Interviewer: The target is an HTH luxR-type domain-containing protein from a Crocinitomicaceae bacterium.

Target sequence: MEAQLPKRQKQVLKLMLAGYTQQEICKLLNLHTNTVSCYKKIIMEKWDAENMVELVLESIKRGYLEIEEEK

Starting nanobody, numbered sequentially along the chain: QVQLQESGGGLVQAGGSLRLSCAASGSTSSIFFMGWYRQAPGKQRELVAAIVSDGLTKYANSVKGRFTISRDNAANTVYLQMNSLKPEDTAVYYCNVGVRRSSGGTTLYWGQGTQVTVSS

The predicted pose of the binder on its target:
């Protein structure tokens, strides 16, 4: 059974997928740029994604793009 | 609000070619992802090829060098050129489109699927 991302990682992922820049993510979540960079790295390493297209593909595979935002 | 129309599937002999098309209509202004998946009988749906809005692509290892994904941004249409087809390429092929909403967030749309059958 696959574990869900922690809340902060999930928030960062959703904003990455929505096309926000790192600076925009920092402002929206009230986080330091180093913290956002760390979350992005953790997600990418956890999912073995090396670039944006691979991140999107993993998000689809894991159900993050069929998107709880509409609930 | 987004409708997908797939076309181009059919029956072809091994070594042949087909070109799949998937036209997106409706609220298409913020498409950031388009892709093709396939599902053979008794197997899980698998990625074939994907393309994101900046042009970066990814292919399944089994189709590299034989298949090419491309998009026409003006027509909101994604294509899959399939060359050197093999019987193991036989599957239902699904178009997949990701759209960013103006209110934030993303929505994923799937086509109804088109059958590709490759005879030996």
């Amino acid at each position: 059974m696959e574990a869900q991302l922690p809340k902060r990682q999930k928030q960062v992922l959703k904003l990455m997928l929505a096309g926000y820049t790192q600076q925009e993510i920092c402002k929206l979540l009230n986080l330091h740029t180093n913290t956002v960079s760390c979350y992005k790295k953790i997600i990418m390493e956890k999912w073995d994604a090396e670039n944006m297209v691979e991140l999107v593909l993993e998000s689809i595979k894991r159900g993050y793009l069929e998107i709880e935002e509409e609930k | 609000q987004v409708q997908l129309q797939e076309s181009g599937g059919g029956l072809v002999q091994a070594g042949g070619s087909l070109r799949l098309s998937c036209a997106a209509s409706g609220s298409t202004s913020s498409i950031f992802f388009m892709g093709w998946y396939r599902q053979a009988p008794g197997k899980q749906r698998e990625l074939v090829a994907a393309i994101v809005s900046d042009g970066l692509t990814k292919y399944a290892n089994s189709v590299k060098g034989r298949f090419t994904i491309s998009r026409d941004n003006a027509a909101n249409t994604v294509y899959l050129q399939m060359n050197s087809l093999k019987p193991e390429d036989t599957a239902v092929y699904y178009c997949n489109v990701g759209v960013r909403r103006s209110s934030g967030g993303t929505t994923l749309y799937w086509g109804q699927g088109t059958q590709v059958t490759v005879s030996s």

Designer: Every structure and binding outcome here is a computed prediction, with no laboratory measurement behind it.

Interviewer: The first trial is L108E, in the binder's CDR3. What happens?

Designer: Predicted affinity falls sharply, so the starting design remains the reference, our best so far. The leucine rests against target I60 and L65, and with glutamate the binder has no reliable placement. Burying a charge against those hydrophobic side chains is probably costly.

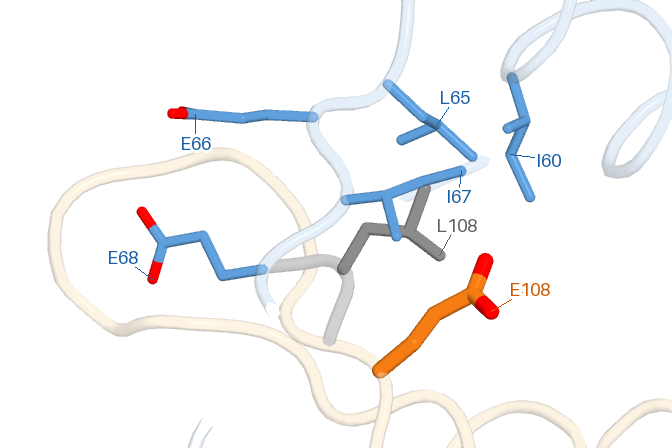
L108E beside target I60, L65 and E66, with the old side chain gray, the new one orange and target residues blue. Here and below, any dashes link polar atoms that lie close in one sampled model; the discussion ignores those that don't recur across predictions.

Interviewer: What about T57S, in CDR2?

Designer: It lowers predicted affinity. The threonine only grazes target V53, yet serine leaves the binding arrangement uncertain. The contacts don't explain this, though threonine's greater preference for extended strands may help shape the binder.

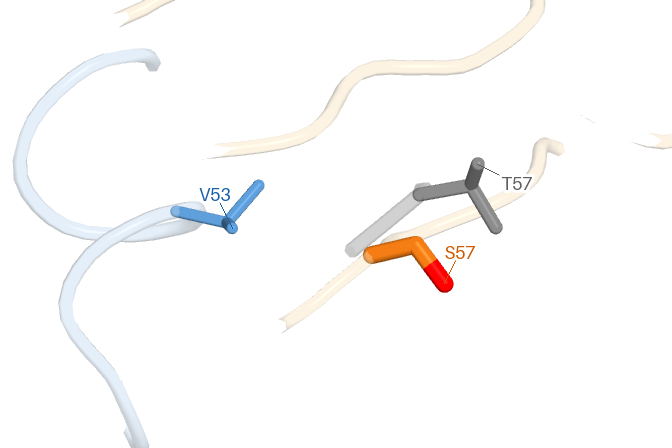
T57S near target V53.

Interviewer: How does T107G fare, in CDR3?

Designer: Predicted affinity rises, and this becomes the reference. Threonine brushes target E70, while glycine brushes E66 and E68. Nearby, binder R101 gains a salt bridge with target E68, so a more flexible backbone may let the loop settle against this acidic stretch.

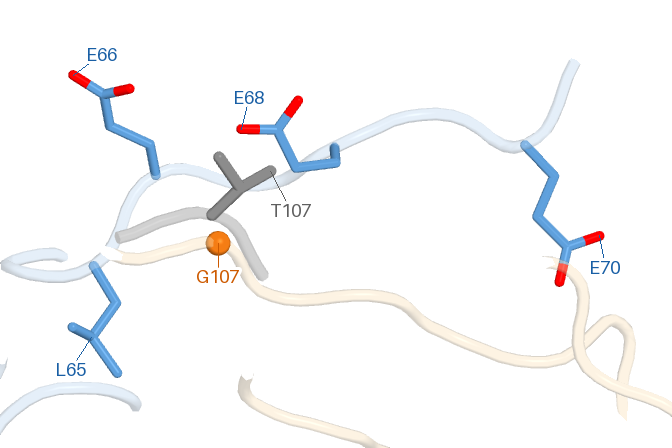
T107G with target E66, E68 and E70.

Interviewer: And K58L+S103A, in CDR2 and CDR3?

Designer: There is a large fall in predicted affinity. Binder K58 lies against target V53 and L57 and forms a salt bridge with E54, whereas binder S103 has no lasting contact. The variant finds no dependable fit. Losing the charge pair is a plausible cause, but the replacements aren't separated.

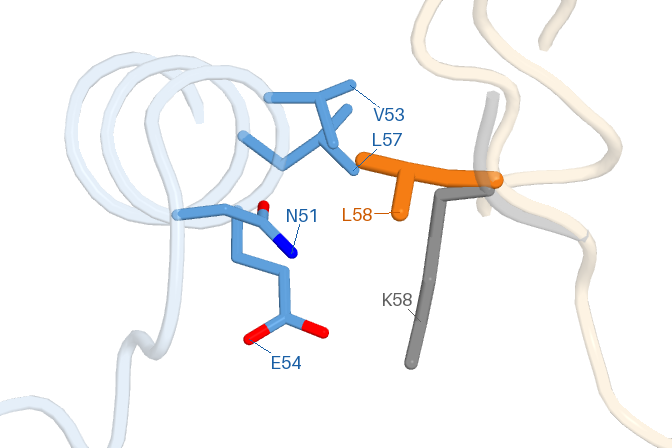
K58L laid onto the earlier design's pose, near target V53, E54 and L57.

Interviewer: What does F33Y+G98I do, in CDR1 and CDR3?

Designer: It raises predicted affinity, and both replacements join the reference. Tyrosine keeps phenylalanine's contacts with target V56, L57 and I60. Isoleucine reaches target L65, where glycine has no steady partner.

The binder also shifts. Its F32 gains target G19 and M52, and its R100 gains target Y20 but loses a hydrogen bond to the L17 backbone. Binder T106 leaves target L17, and binder R101 loses its bridge to target E68. Fuller hydrophobic packing may outweigh those losses, though neither replacement can take sole credit.

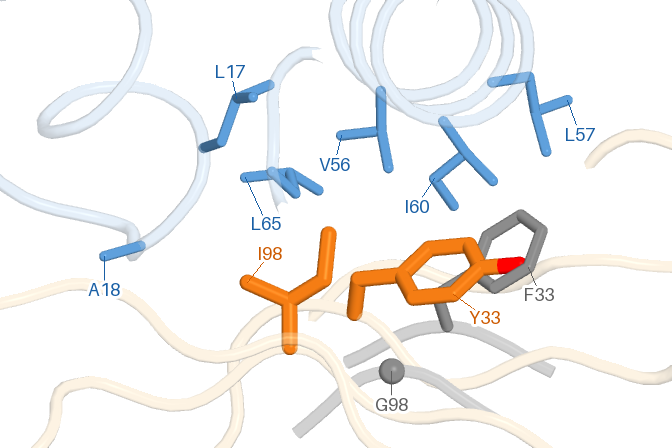
F33Y+G98I with target V56, L57, I60 and L65.

Interviewer: What comes of F32H, in CDR1?

Designer: Predicted affinity holds about level, so the reference stays. Histidine keeps the contacts with target A18, G19 and M52 but gives up L17 and V56, and binder R100 loses its hydrogen bond to the target A18 backbone. Possibly in compensation, target E68 gains a salt bridge with binder R101, a backbone hydrogen bond with L108 and contact with Y109.

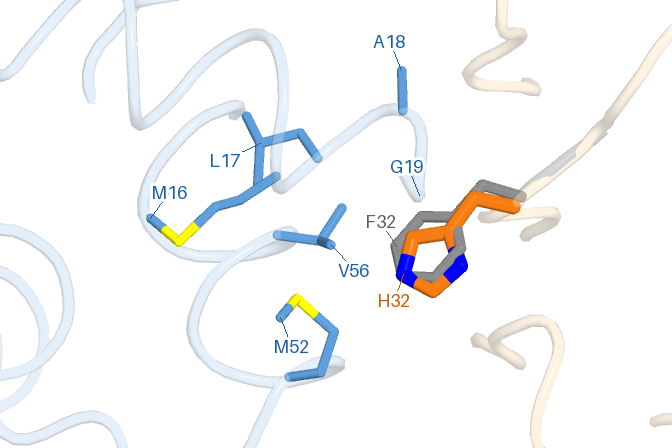
F32H among target L17, A18, G19, M52 and V56.

Interviewer: How about A50F+L56Y, both in CDR2?

Designer: Predicted affinity falls steeply. In the reference, the alanine meets target L57 and the leucine meets target N51 and V53. With two aromatic rings there, no convincing complex emerges. Crowding is a reasonable guess, from either ring or both.

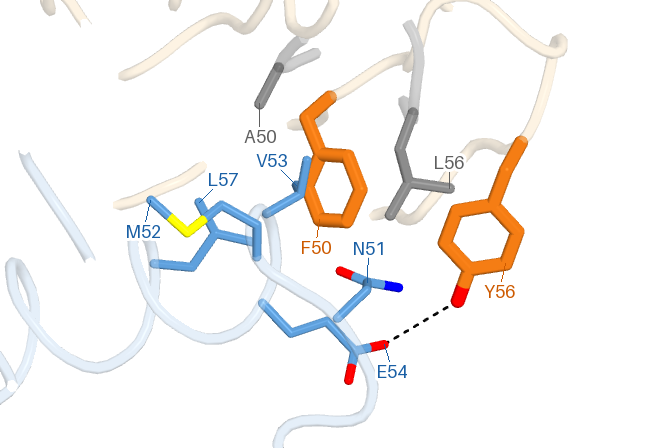
A50F+L56Y beside target N51, V53 and L57.

Interviewer: And F32T+K58M, across CDR1 and CDR2?

Designer: That pair brings a large fall in predicted affinity, with no settled placement. Threonine is much smaller than the ring that spans target L17, A18, G19, M52 and V56. Methionine resembles lysine in length but cannot form its salt bridge with target E54. Either could matter, although losing that charge is shared with K58L+S103A.

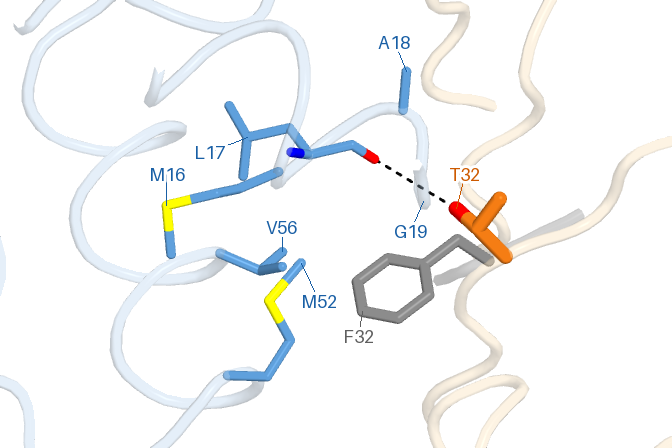
F32T near target L17, A18, G19, M52 and V56.

Interviewer: What happens with F32N+I98G, in CDR1 and CDR3?

Designer: Predicted affinity falls far below the reference, and the binding geometry becomes uncertain. The pair swaps the ring beside target L17, A18 and G19 for a small amide and removes the side chain touching target L65. This trial alone cannot say which is responsible.

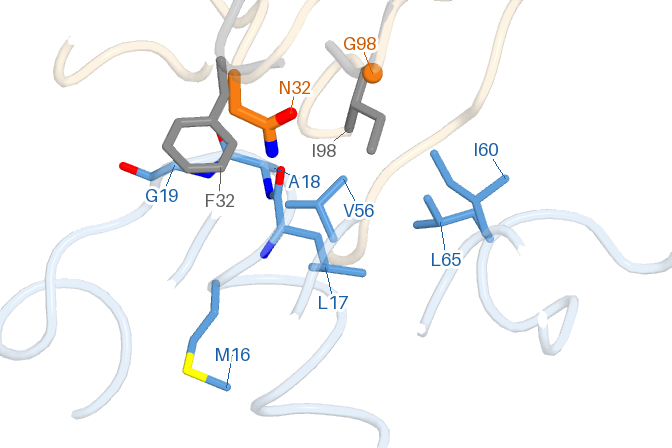
F32N+I98G laid onto the earlier design's pose, with target L17, A18, G19 and L65.

Interviewer: What about V52A, in CDR2?

Designer: The fall in predicted affinity is large. The binder's valine sits against target V53, and the alanine variant has no clear docking position. Trimming the branched side chain probably leaves a gap in a close hydrophobic fit.

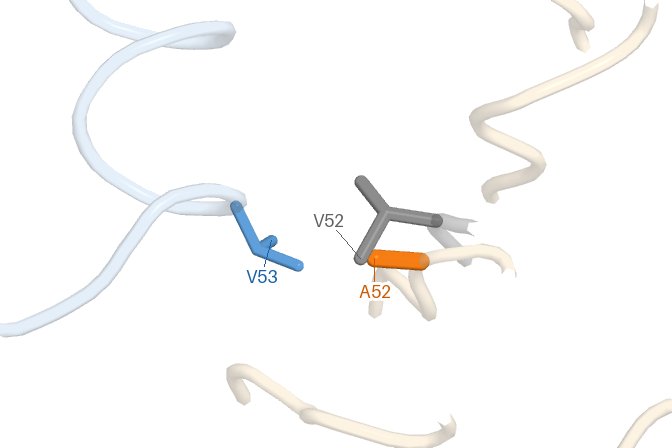
V52A opposite target V53.

Interviewer: Back in CDR3, how does L108R do?

Designer: Predicted affinity falls heavily. Leucine touches target I60, L65 and E66, and arginine yields no trustworthy arrangement despite the acidic neighbours. Since both charges fare badly here, the hydrophobic contact seems to be what counts.

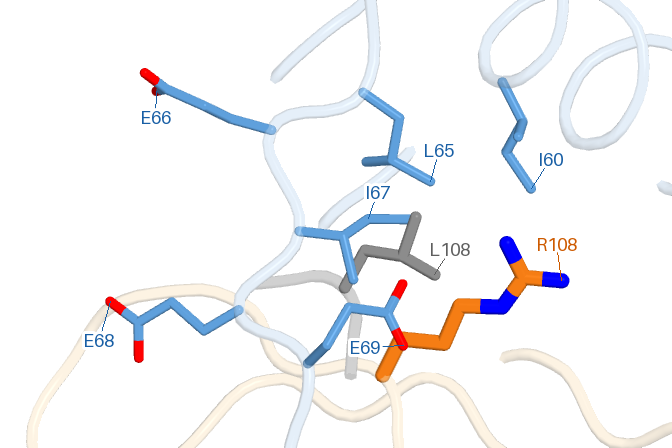
L108R beside target I60, L65, E66 and E68.

Interviewer: And A50M+L56F, in CDR2?

Designer: It greatly lowers predicted affinity. The original residues cover target L57, N51 and V53, while the variant cannot be placed with confidence. Both new side chains are hydrophobic, so, as with A50F+L56Y, size or shape looks the likelier problem. Neither position is changed alone.

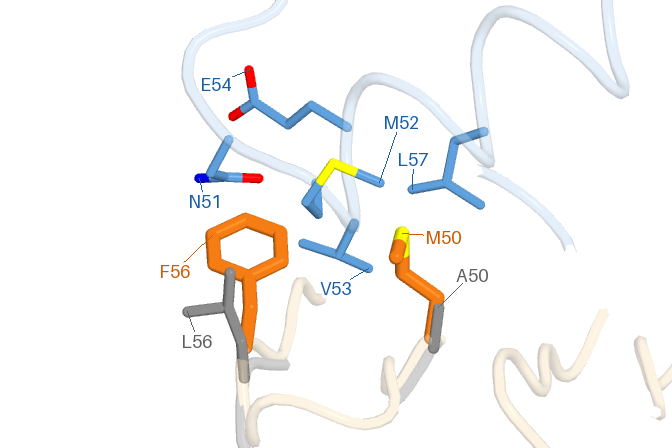
A50M+L56F laid onto the earlier design's pose, near target N51, V53 and L57.

Interviewer: What does T57Y do in that same loop?

Designer: Predicted affinity is essentially unchanged, and the reference keeps threonine. Both residues only skim target V53. Binder R101 gains a salt bridge with target E68, while binder R100 loses its hydrogen bond to the target A18 backbone. Tyrosine and threonine both suit strands better than serine, which might account for the pattern here.

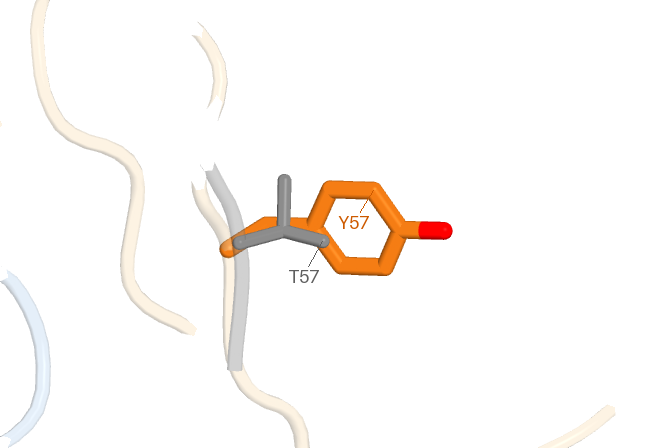
T57Y, with no target residue close enough to be drawn.

Interviewer: How does T106E fare, in CDR3?

Designer: Predicted affinity falls a long way. Threonine hydrogen-bonds to the backbone of target K14 and nestles against A18 and L65. With glutamate, no reliable complex appears. Its longer, charged side chain lacks the hydroxyl donor and probably fits this spot poorly.

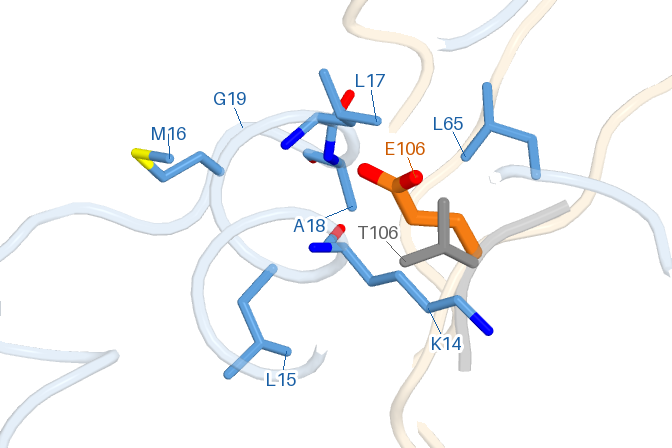
T106E laid onto the earlier design's pose, with target K14, A18 and L65.

Interviewer: What about Y33L+R100V, in CDR1 and CDR3?

Designer: A steep fall in predicted affinity follows, and the binder's position is left unresolved. The tyrosine covers target V56, L57 and I60. The arginine hydrogen-bonds to the backbone of target A18 and G19, leans on A18 and Y20, and pairs with E24. Valine cannot supply those polar interactions and leucine lacks the broad ring, so either loss could contribute.

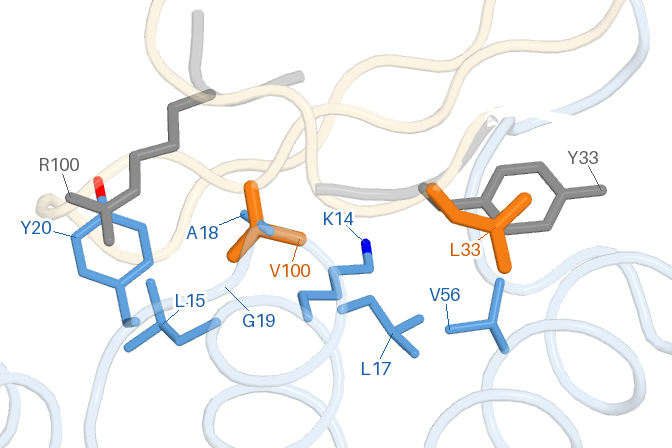
Y33L+R100V laid onto the earlier design's pose, near target A18, G19, Y20 and V56.

Interviewer: And G104D+L108S, both in CDR3?

Designer: Predicted affinity falls sharply. Aspartate lightly touches target L15, where glycine has no stable contact. Serine trades leucine's packing against target I60, L65 and E66 for a backbone-to-backbone hydrogen bond with E68, and binder A50 loses target L57. The other trials at binder position 108 point toward the missing leucine, but aspartate may share the blame.

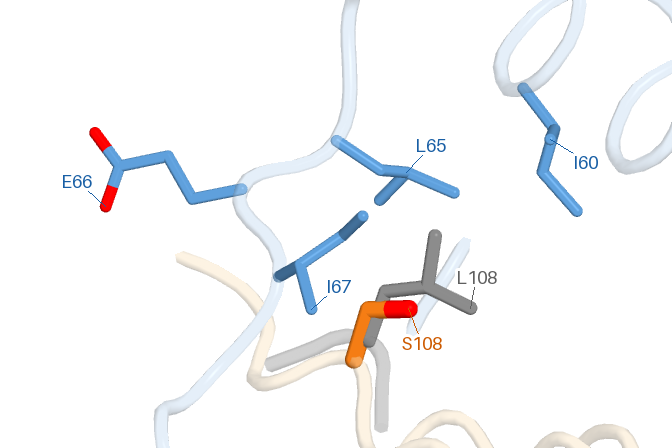
L108S beside target I60, L65 and E66.

Interviewer: What does F32N do on its own, in CDR1?

Designer: Predicted affinity rises, making this the reference. Asparagine gives up target M52 and V56, stays against L17, A18 and G19, and adds a hydrogen bond to the L17 backbone. Its amide seems well suited to this exposed backbone at a helix end.

Elsewhere, binder I98 gains target I60, the binder G105 backbone hydrogen-bonds to target Y20, and binder T106 settles against target K14. Binder R100 loses its hydrogen bond to target A18. The result also implicates I98G in the fall with F32N+I98G, since those two variants differ only there.

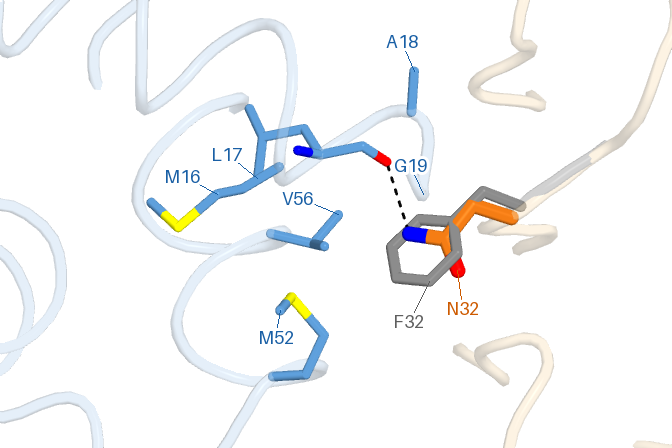
F32N with target L17, A18, G19, M52 and V56.

Interviewer: Which design comes out best overall?

Designer: The one carrying F32N+F33Y+G98I+T107G. Its predicted affinity is far above the start's, and its interface is modelled with confidence.

Final sequence: QVQLQESGGGLVQAGGSLRLSCAASGSTSSINYMGWYRQAPGKQRELVAAIVSDGLTKYANSVKGRFTISRDNAANTVYLQMNSLKPEDTAVYYCNVIVRRSSGGTGLYWGQGTQVTVSS

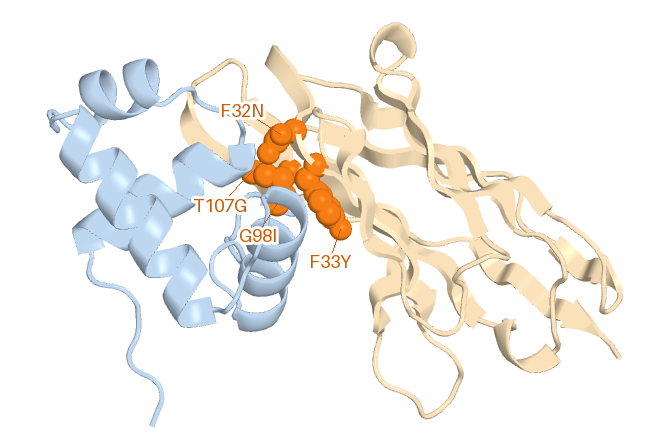
The whole final complex, with the target pale blue, the binder pale orange and side chains that differ from the start as orange spheres.

Interviewer: So what does this target want from a binder?

Designer: The predictions favor closely fitted hydrophobic cover over target V53, V56, L57, I60 and L65. The binder provides it with aromatic Y33, small A50, and aliphatic side chains at framework L47 and at V52, L56, I98 and L108.

Around that patch, they favor positive binder residues facing target glutamates: K58 with E54, R100 with E24, and R101 with E69. Short, neutral hydrogen-bonding side chains suit the target backbone, with binder N32 at target L17 and binder T106 at target K14. Glycine is preferred to threonine at binder position 107.

On the binder, they argue against a charge at 108, glutamate at 106, serine at 57, and shrinking V52 or I98. Less certainly, because the evidence comes from paired replacements, they also discourage enlarging A50 and L56 together, removing the charge at 58, or giving up Y33 and R100 together.